# Side-chain swaps in a minibinder for holo-[acyl-carrier-protein] synthase

The target, a bacterial holo-[acyl-carrier-protein] synthase: MIIGTGVDIVKNKRIERLINKYGEHFLKKVYTEIEIEYCQAKKKSISSFAARFAAKEAVLKALGTGMRNNNWQEIEIANNELGKPEVLLFNKTAKKAEELKVTSIFISISHEKEYSIAQIIMEGEK

The starting minibinder, 94 residues long: NEYEKRAKELFSKVLKKLKEYLEKYGDKLDGDYRDAVKKAKEYAEDFLAADSPEDLEKYRQKFVDVLGGGEFGVNLFDRIAEDDTELYMLIIIL

Predicted starting complex, target first:
């Protein structure tokens, strides 16, 4: 059954301004090392970062917790061998998903020149 | 050190934005929401006045916690994100 859903849309330019102004401080607060390496290797690095920001927001919305204590590092968007994004959860965020009996997390990401959007569907037991 | 200097610069900007937020939205907020924002402002002031790494981390955590529903039981992150995206983004990187 569906446990929760979340969607978020982010202006790419806002992420660009944060990266330009705060650099590594912003990146290390929000993204894992794996995400930073992946996104920095892309030609359109800004939209890759923005998509992952939107994905993390969507995960928090799907869990129904909202943002608390900057749990951004506990959510990692990783790409499998086929380039498909997958969601990994750690620590307190993973425990929250377990408490809600989430068994599967589905993600879809799309982006254009101006915006990035992510959708999360969490499936599990009642 | 450089990390602490940047953190105080960020909190200084956030404090300015919180004052503006209260002026713009204060009368439109429920009492608990308004009190949570006022308390967050106090914690930001405490952070800026703090001298020890222990107090800096303490007030940073209290600041984020009160906005996330700690002290007053209201979660302001989604509300602030809707009302002032720039303030929301600054809070995220504290």
């Amino acid at each position: 059954m569906i446990i929760g859903t979340g969607v978020d849309i982010v202006k790419n330019k806002r992420i660009e301004r944060l990266i330009n102004k705060y650099g590594e401080h912003f990146l290390k607060k929000v993204y894992t090392e794996i995400e930073i390496e992946y996104c920095q290797a892309k030609k359109k690095s800004i939209s890759s970062f923005a998509a992952r920001f939107a994905a993390k927001e969507a995960v928090l919305k799907a869990l129904g917790t909202g943002m608390r204590n900057n749990n951004w590092q506990e959510i990692e968007i990783a790409n499998n061998e086929l380039g498909k994004p997958e969601v990994l959860l750690f620590n307190k965020t993973a425990k929250k998903a377990e408490e809600l009996k989430v068994t599967s997390i589905f993600i879809s990401i799309s982006h254009e020149k101006e915006y990035s959007i992510a959708q999360i569907i969490m499936e599990g037991e009642k | 050190n450089e990390y602490e200097k940047r953190a105080k610069e960020l909190f200084s900007k956030v404090l300015k934005k919180l004052k503006e937020y209260l002026e713009k939205y204060g009368d439109k907020l429920d009492g608990d929401y308004r009190d949570a924002v006022k308390k967050a402002k106090e914690y930001a002031e405490d952070f800026l006045a703090a001298d020890s790494p222990e107090d800096l981390e303490k007030y940073r955590q209290k600041f984020v916690d009160v906005l996330g529903g700690g002290e007053f039981g209201v979660n302001l992150f989604d509300r602030i994100a809707e009302d002032d995206t720039e303030l929301y983004m600054l809070i995220i990187i504290l």

The site on the target combines helical residues, including Arg14, Leu18, Lys21, Tyr22, Phe26, Phe53, Glu57 and Trp72, with a strand at Asp8 to Val10 and a loop from Thr65 to Asn70. All structures and binding effects here are computed rather than measured, and may be mistaken.

Each mutant is made from, and compared with, the best design so far, called the incumbent.

## 1. F77Y

Problem: What does adding a hydroxyl to Phe77, in binder helix 4, do?

Solution: F77Y ranks better and becomes the incumbent. Tyr77 rests against the target's Met67. The starting design cannot be placed reliably on the target, so there are no earlier contacts to compare and the hydroxyl's role is unclear.

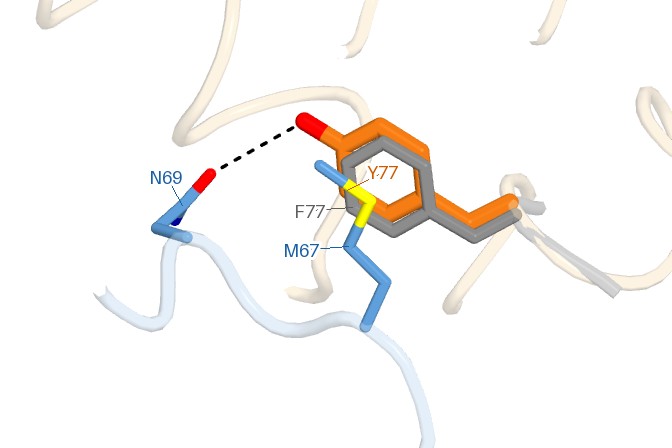
F77Y, with the old side chain in gray, the new one in orange and target residues Met67 and Asn69 in blue. Only one of the repeated predictions is pictured each time, with dashes for its possible hydrogen bonds; the text goes by what most predictions agree on, which may be fewer bonds.

## 2. K13D + T85R

Problem: What if binder helix 1 reverses a charge while helix 5 gains one?

Solution: K13D + T85R is expected to help, and both swaps carry forward. Binder Lys13 sits near the target's equally positive Lys21, whereas Asp13 forms a salt bridge with it and a hydrogen bond to target Tyr22. Binder Thr85 leans on target Arg14, while the longer Arg85 pairs with target Asp8. Either new charge match could explain the gain.

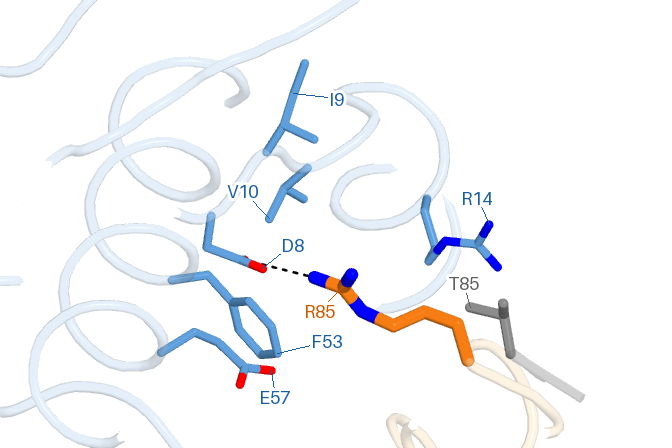
T85R with target residues Asp8, Ile9 and Arg14.

## 3. D13L + I93A

Problem: How do a leucine in binder helix 1 and an alanine in helix 5 fare?

Solution: D13L + I93A ranks worse. Leu13 gives up the bonds to target Lys21 and Tyr22. Binder Ile93 nestles among the target's Tyr22, His25, Phe26 and Lys29, but alanine keeps only the Phe26 contact and a backbone hydrogen bond to His25. Both losses plausibly matter.

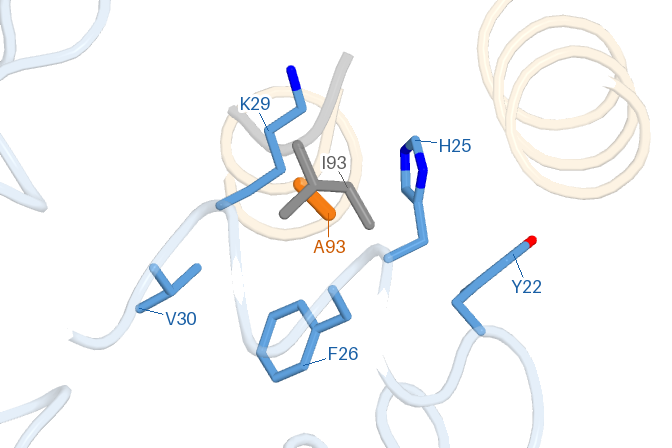
I93A with target residues Tyr22, His25, Phe26 and Lys29.

## 4. E86D + L94V

Problem: What comes of shortening an acid in helix 5 and the binder's last residue?

Solution: E86D + L94V ranks far better and is the new incumbent. Glu86 forms salt bridges with target Arg14 and Arg17, and Asp86 keeps only the first. Binder Val94 grazes target Lys29, without the backbone hydrogen bond that leucine makes.

These local losses don't explain the gain. It may arise at the target's loop, where binder Asp78 now bonds to the Gly66 backbone and pairs with Arg68, which binder Ala81 also meets.

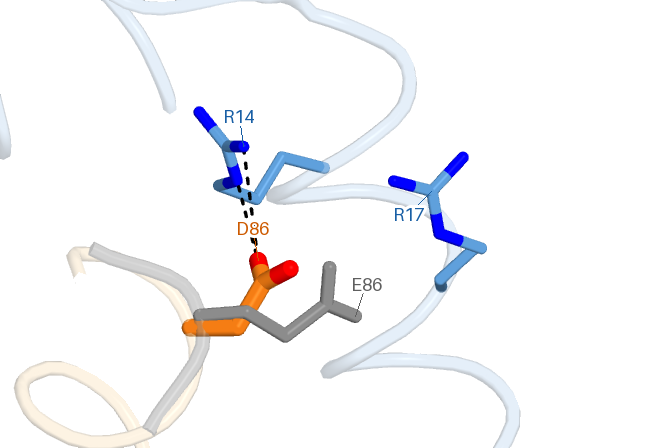
E86D with target residues Arg14 and Arg17.

## 5. R85W

Problem: What happens when the binder's Arg85 becomes aromatic?

Solution: R85W is predicted to be strongly deleterious. Although it lies near the target's positive Arg14, arginine pairs with target Asp8 and hydrogen-bonds to the Ile9 backbone. Tryptophan lies against target Arg14 and Phe53 but makes neither bond, and binder Asp78 loses its links to the loop. This lone swap suggests that extra packing cannot replace arginine's polar bonds.

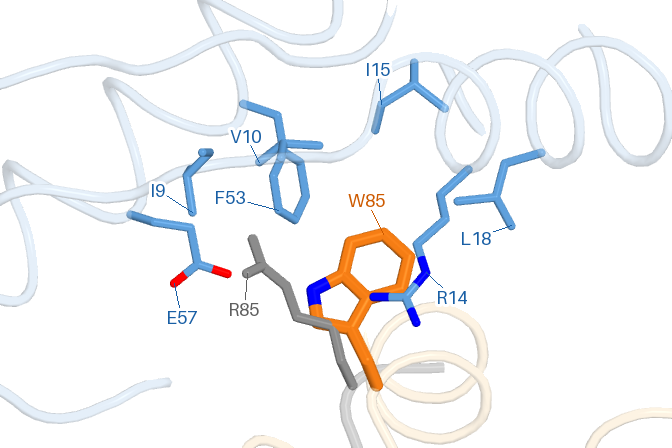
R85W with target residues Ile9, Arg14 and Phe53.

## 6. M89W

Problem: How does tryptophan fare one turn along helix 5, at Met89?

Solution: With M89W, the mutant is far less likely to bind, by the model. Flexible methionine fits among target Arg14, Leu18 and Phe53. Tryptophan also reaches target Val10 and Ile15, but the binder shifts, and its Tyr77 and Asp78 lose contacts with the target's loop. The rigid ring probably needs more room than this spot offers.

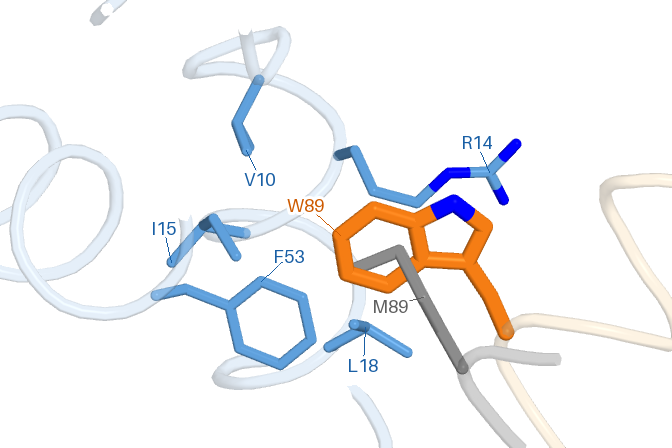
M89W with target residues Val10, Arg14, Ile15, Leu18 and Phe53.

## 7. I92K + I93Y

Problem: What if the adjacent isoleucines of helix 5 become lysine and tyrosine?

Solution: I92K + I93Y ranks far worse. Ile92 sits against target Phe53 and Trp72. Lysine leaves Phe53, pairs with target Glu57 and bonds to the loop's backbone, while binder Tyr93 keeps isoleucine's neighbours and adds target Val30. The cost may lie in tucking a charge beside aromatic rings, or in the loop bonds that binder Asp78 loses.

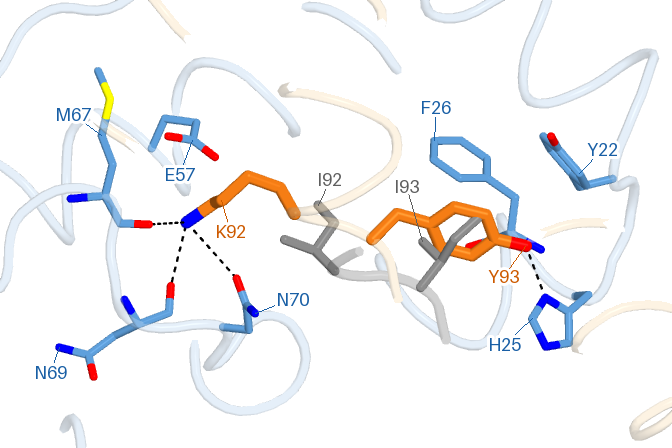
I92K + I93Y with target residues Tyr22, His25, Glu57, Met67 and Asn69.

## 8. N75A + I93T

Problem: What do alanine in a binder loop and threonine in helix 5 bring?

Solution: N75A + I93T is expected to hurt. Asn75 hydrogen-bonds to the backbone of target Gly66 and Arg68, which alanine's methyl group cannot do. The smaller, more polar Thr93 retains only target Phe26 among isoleucine's partners. Both swaps remove contacts, so either could be responsible.

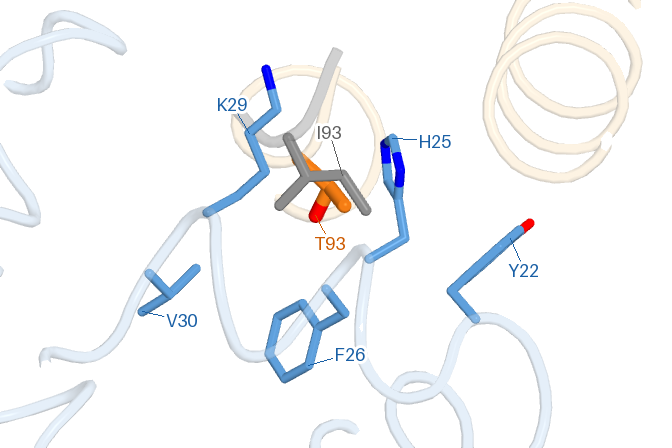
I93T with target residues Tyr22, His25, Phe26 and Lys29.

## 9. D13F + M89L

Problem: How does the binder respond to phenylalanine at 13 and leucine at 89?

Solution: D13F + M89L ranks far worse. Phe13 only brushes target Lys21 and Tyr22, where aspartate bonds to both. Binder Leu89 touches the same residues as methionine, though some contacts with the target's loop fall away. The lost aspartate bonds are the more visible suspect, but leucine's branched shape may contribute.

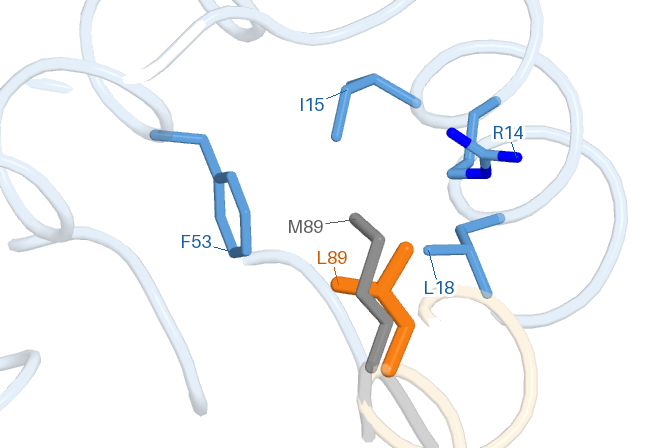
M89L with target residues Arg14, Ile15, Leu18 and Phe53.

## 10. N75Y + R85W

Problem: What if tryptophan at 85 comes with a tyrosine in the binder's loop?

Solution: N75Y + R85W is expected to hurt badly. Tyr75 loses asparagine's bonds to the target backbone and finds no lasting partner. Trp85 lies on target Arg14 and Leu18 without bonding to the strand, and the binder shifts. R85W is already very costly alone, so the tyrosine's share is unknown.

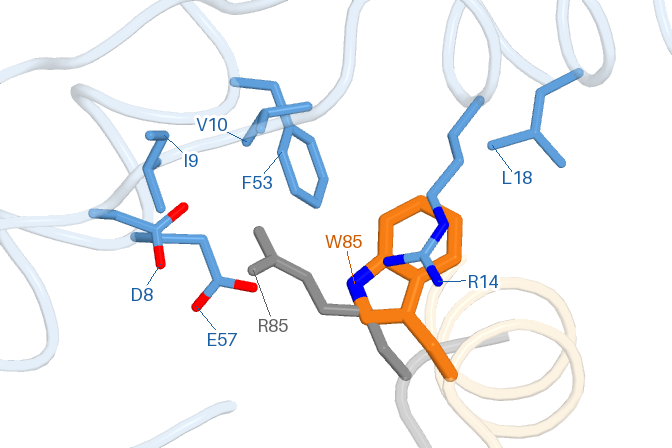
R85W with target residues Asp8, Ile9, Arg14 and Leu18.

## 11. V64T + R85N

Problem: What is the effect of small polar side chains in binder helices 3 and 5?

Solution: V64T + R85N is predicted to be deleterious. Valine and threonine alike just skim target Asn70. Binder Asn85 still touches target Arg14 and removes the like-charge pairing, but loses the bonds to Asp8 and Ile9. It likely lacks the reach and charge to hold that target strand.

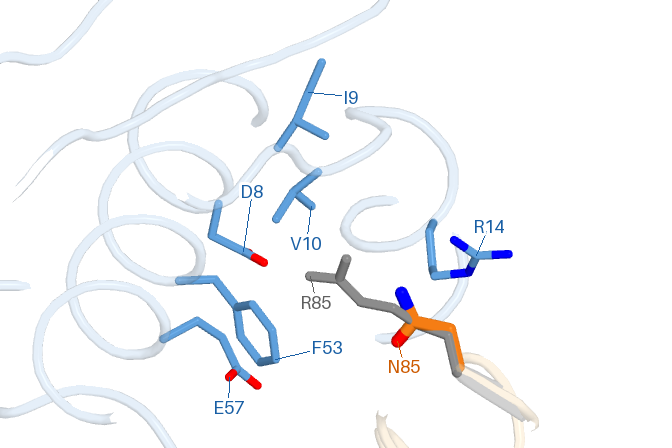
R85N with target residues Asp8, Ile9 and Arg14.

## 12. G68H + N75S

Problem: What follows from histidine in binder helix 3 and serine in the nearby loop?

Solution: G68H + N75S is predicted to be neutral, and the incumbent stays. Binder His68 settles against target Asn69, which glycine hardly reaches, while binder Ser75 loses asparagine's hydrogen bonds to the target backbone. The effects may cancel, or both may be small.

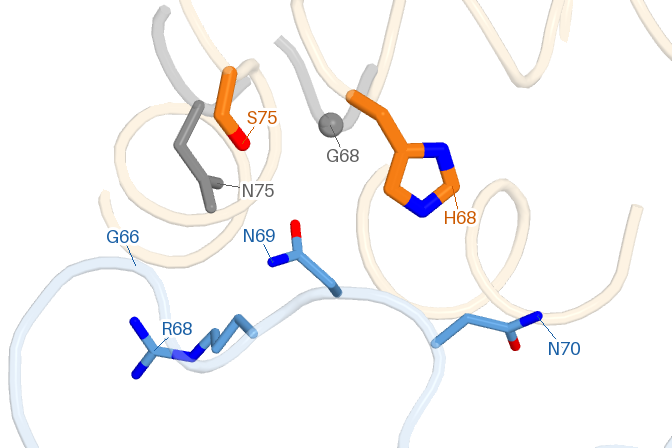
G68H + N75S with target residues Gly66, Arg68, Asn69 and Asn70.

## 13. L10F + I92E

Problem: How do a ring in binder helix 1 and an acid in helix 5 play out?

Solution: By the model, L10F + I92E is far less likely to bind. Phe10 keeps leucine's contact with target Tyr22 and adds His25. Binder Glu92 leaves target Phe53 and sits near the negative Glu57, and binder Asp78 loses its loop bonds. Repulsion is a plausible cause, but lysine at 92 also appears in a poorly ranked mutant, so lost nonpolar packing may be the common thread.

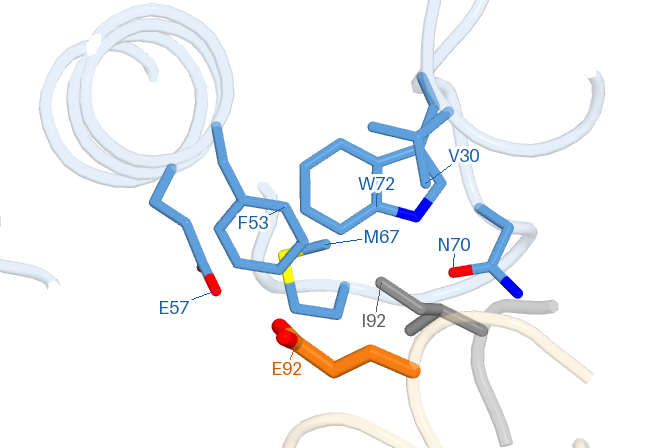
I92E with target residues Phe53, Glu57, Met67 and Trp72.

## 14. R60H + L90H

Problem: What do histidines in binder helices 3 and 5 do?

Solution: R60H + L90H ranks worse. His60 removes a positive charge near target Lys29 and makes no lasting contact. Binder His90 keeps leucine's contact with target Tyr22, adds a hydrogen bond to it and reaches Leu18. These changes look favorable and don't explain the result, though binder Asp78, Ala81 and Tyr88 do lose contacts with the target's loop.

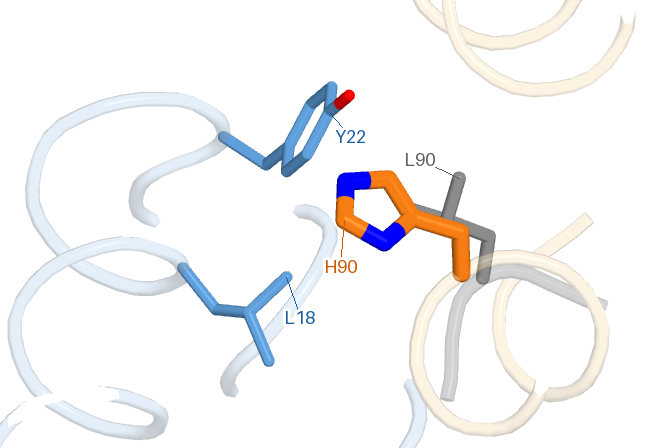
L90H with target residues Leu18 and Tyr22.

## 15. D78L + I92L

Problem: What if leucine replaces both Asp78 in binder helix 4 and Ile92 in helix 5?

Solution: The prediction for D78L + I92L is strongly deleterious. Leu78 cannot reproduce aspartate's bonds to target Gly66 and Arg68, and no longer engages the target. Binder Leu92 stays on target Trp72 but trades Phe53 for Met67. The missing salt bridge, the altered branching or both could be at fault.

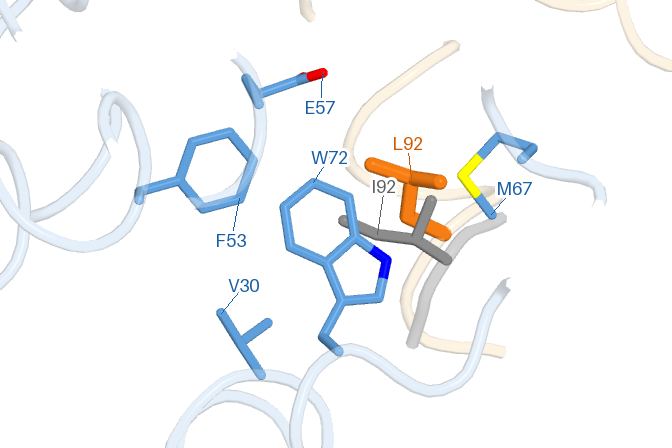
I92L with target residues Phe53, Met67 and Trp72.

## 16. G68I + I93R

Problem: How does the binder fare with isoleucine at 68 and arginine at 93?

Solution: G68I + I93R ranks far worse. The mutant has no reliable placement, so its contacts are unknown. In the incumbent's arrangement, arginine would bring a positive charge to a largely aromatic patch beside target Lys29, and isoleucine would add bulk where glycine skims target Asn69. Either might disrupt the fit.

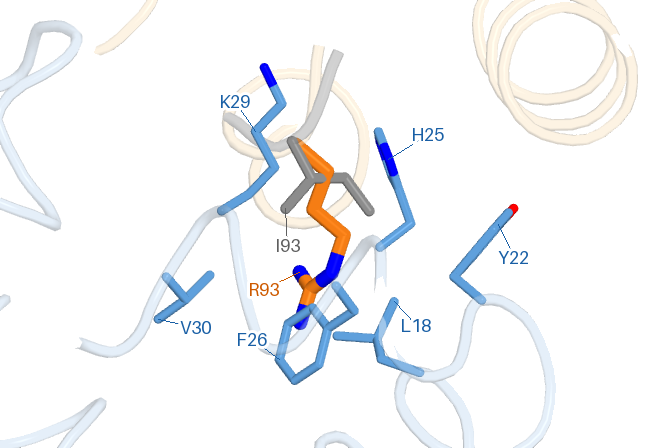
I93R, laid onto the incumbent's pose, with target residues Tyr22, His25, Phe26 and Lys29.

## 17. D78S + V94M

Problem: What about serine at 78 with methionine at the binder's tip?

Solution: D78S + V94M is expected to hurt greatly. Ser78 bonds to the backbone of target Met67 but gives up aspartate's links to Gly66 and Arg68. Binder Met94, like valine, hardly meets target Lys29. That points toward the lost aspartate, although no mutant changes it alone.

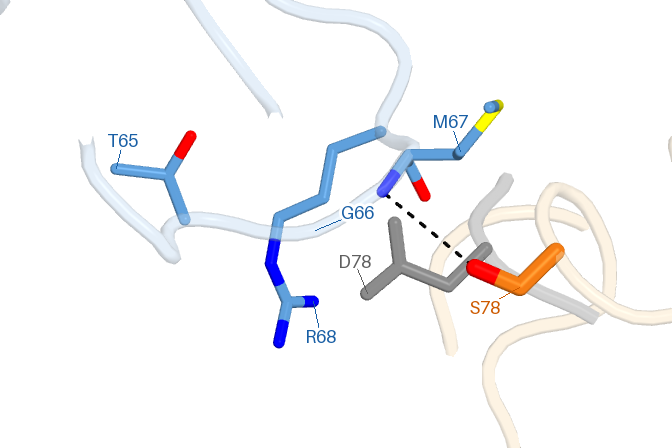
D78S with target residues Thr65, Gly66, Met67 and Arg68.

## The best design and what the target wants

The best design is mutant 4, carrying K13D + F77Y + T85R + E86D + L94V. It ranks far better than the start, and its interface is predicted with confidence.

Its sequence: NEYEKRAKELFSDVLKKLKEYLEKYGDKLDGDYRDAVKKAKEYAEDFLAADSPEDLEKYRQKFVDVLGGGEFGVNLYDRIAEDDRDLYMLIIIV

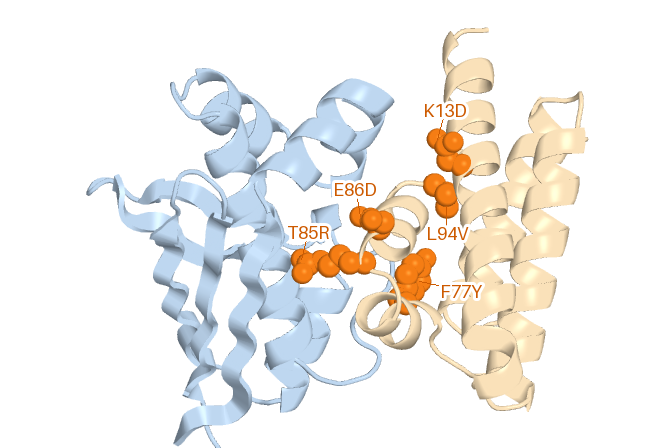
The whole complex, with the target in pale blue, the binder in pale orange and side chains that differ from the start as orange spheres.

The predictions favor a nonpolar face on binder helix 5. Met89 lies against target Leu18 and Phe53, Leu90 against target Tyr22, Ile92 against target Phe53 and Trp72, and Ile93 in the patch around target Phe26. Binder Tyr88, never swapped, adds a hydrogen bond to target Glu57.

Around that face, they favor complementary charges on the binder: Asp13 for target Lys21, a long Arg85 for target Asp8, Asp86 for target Arg14 and Asp78 for target Arg68. Binder Tyr77 and Asn75 also hold the target's loop, though Asn75 is replaced in a neutral mutant.

They disfavor tryptophan at binder positions 85 and 89. Less certainly, since the swaps come in pairs, they disfavor a charge at 92, a smaller, bulkier or charged residue at 93, and losing the acid at 13 or 78. Added contacts often coincide with a looser hold on the target's loop, so the predictions favor side chains that fit their own patch while leaving that hold intact.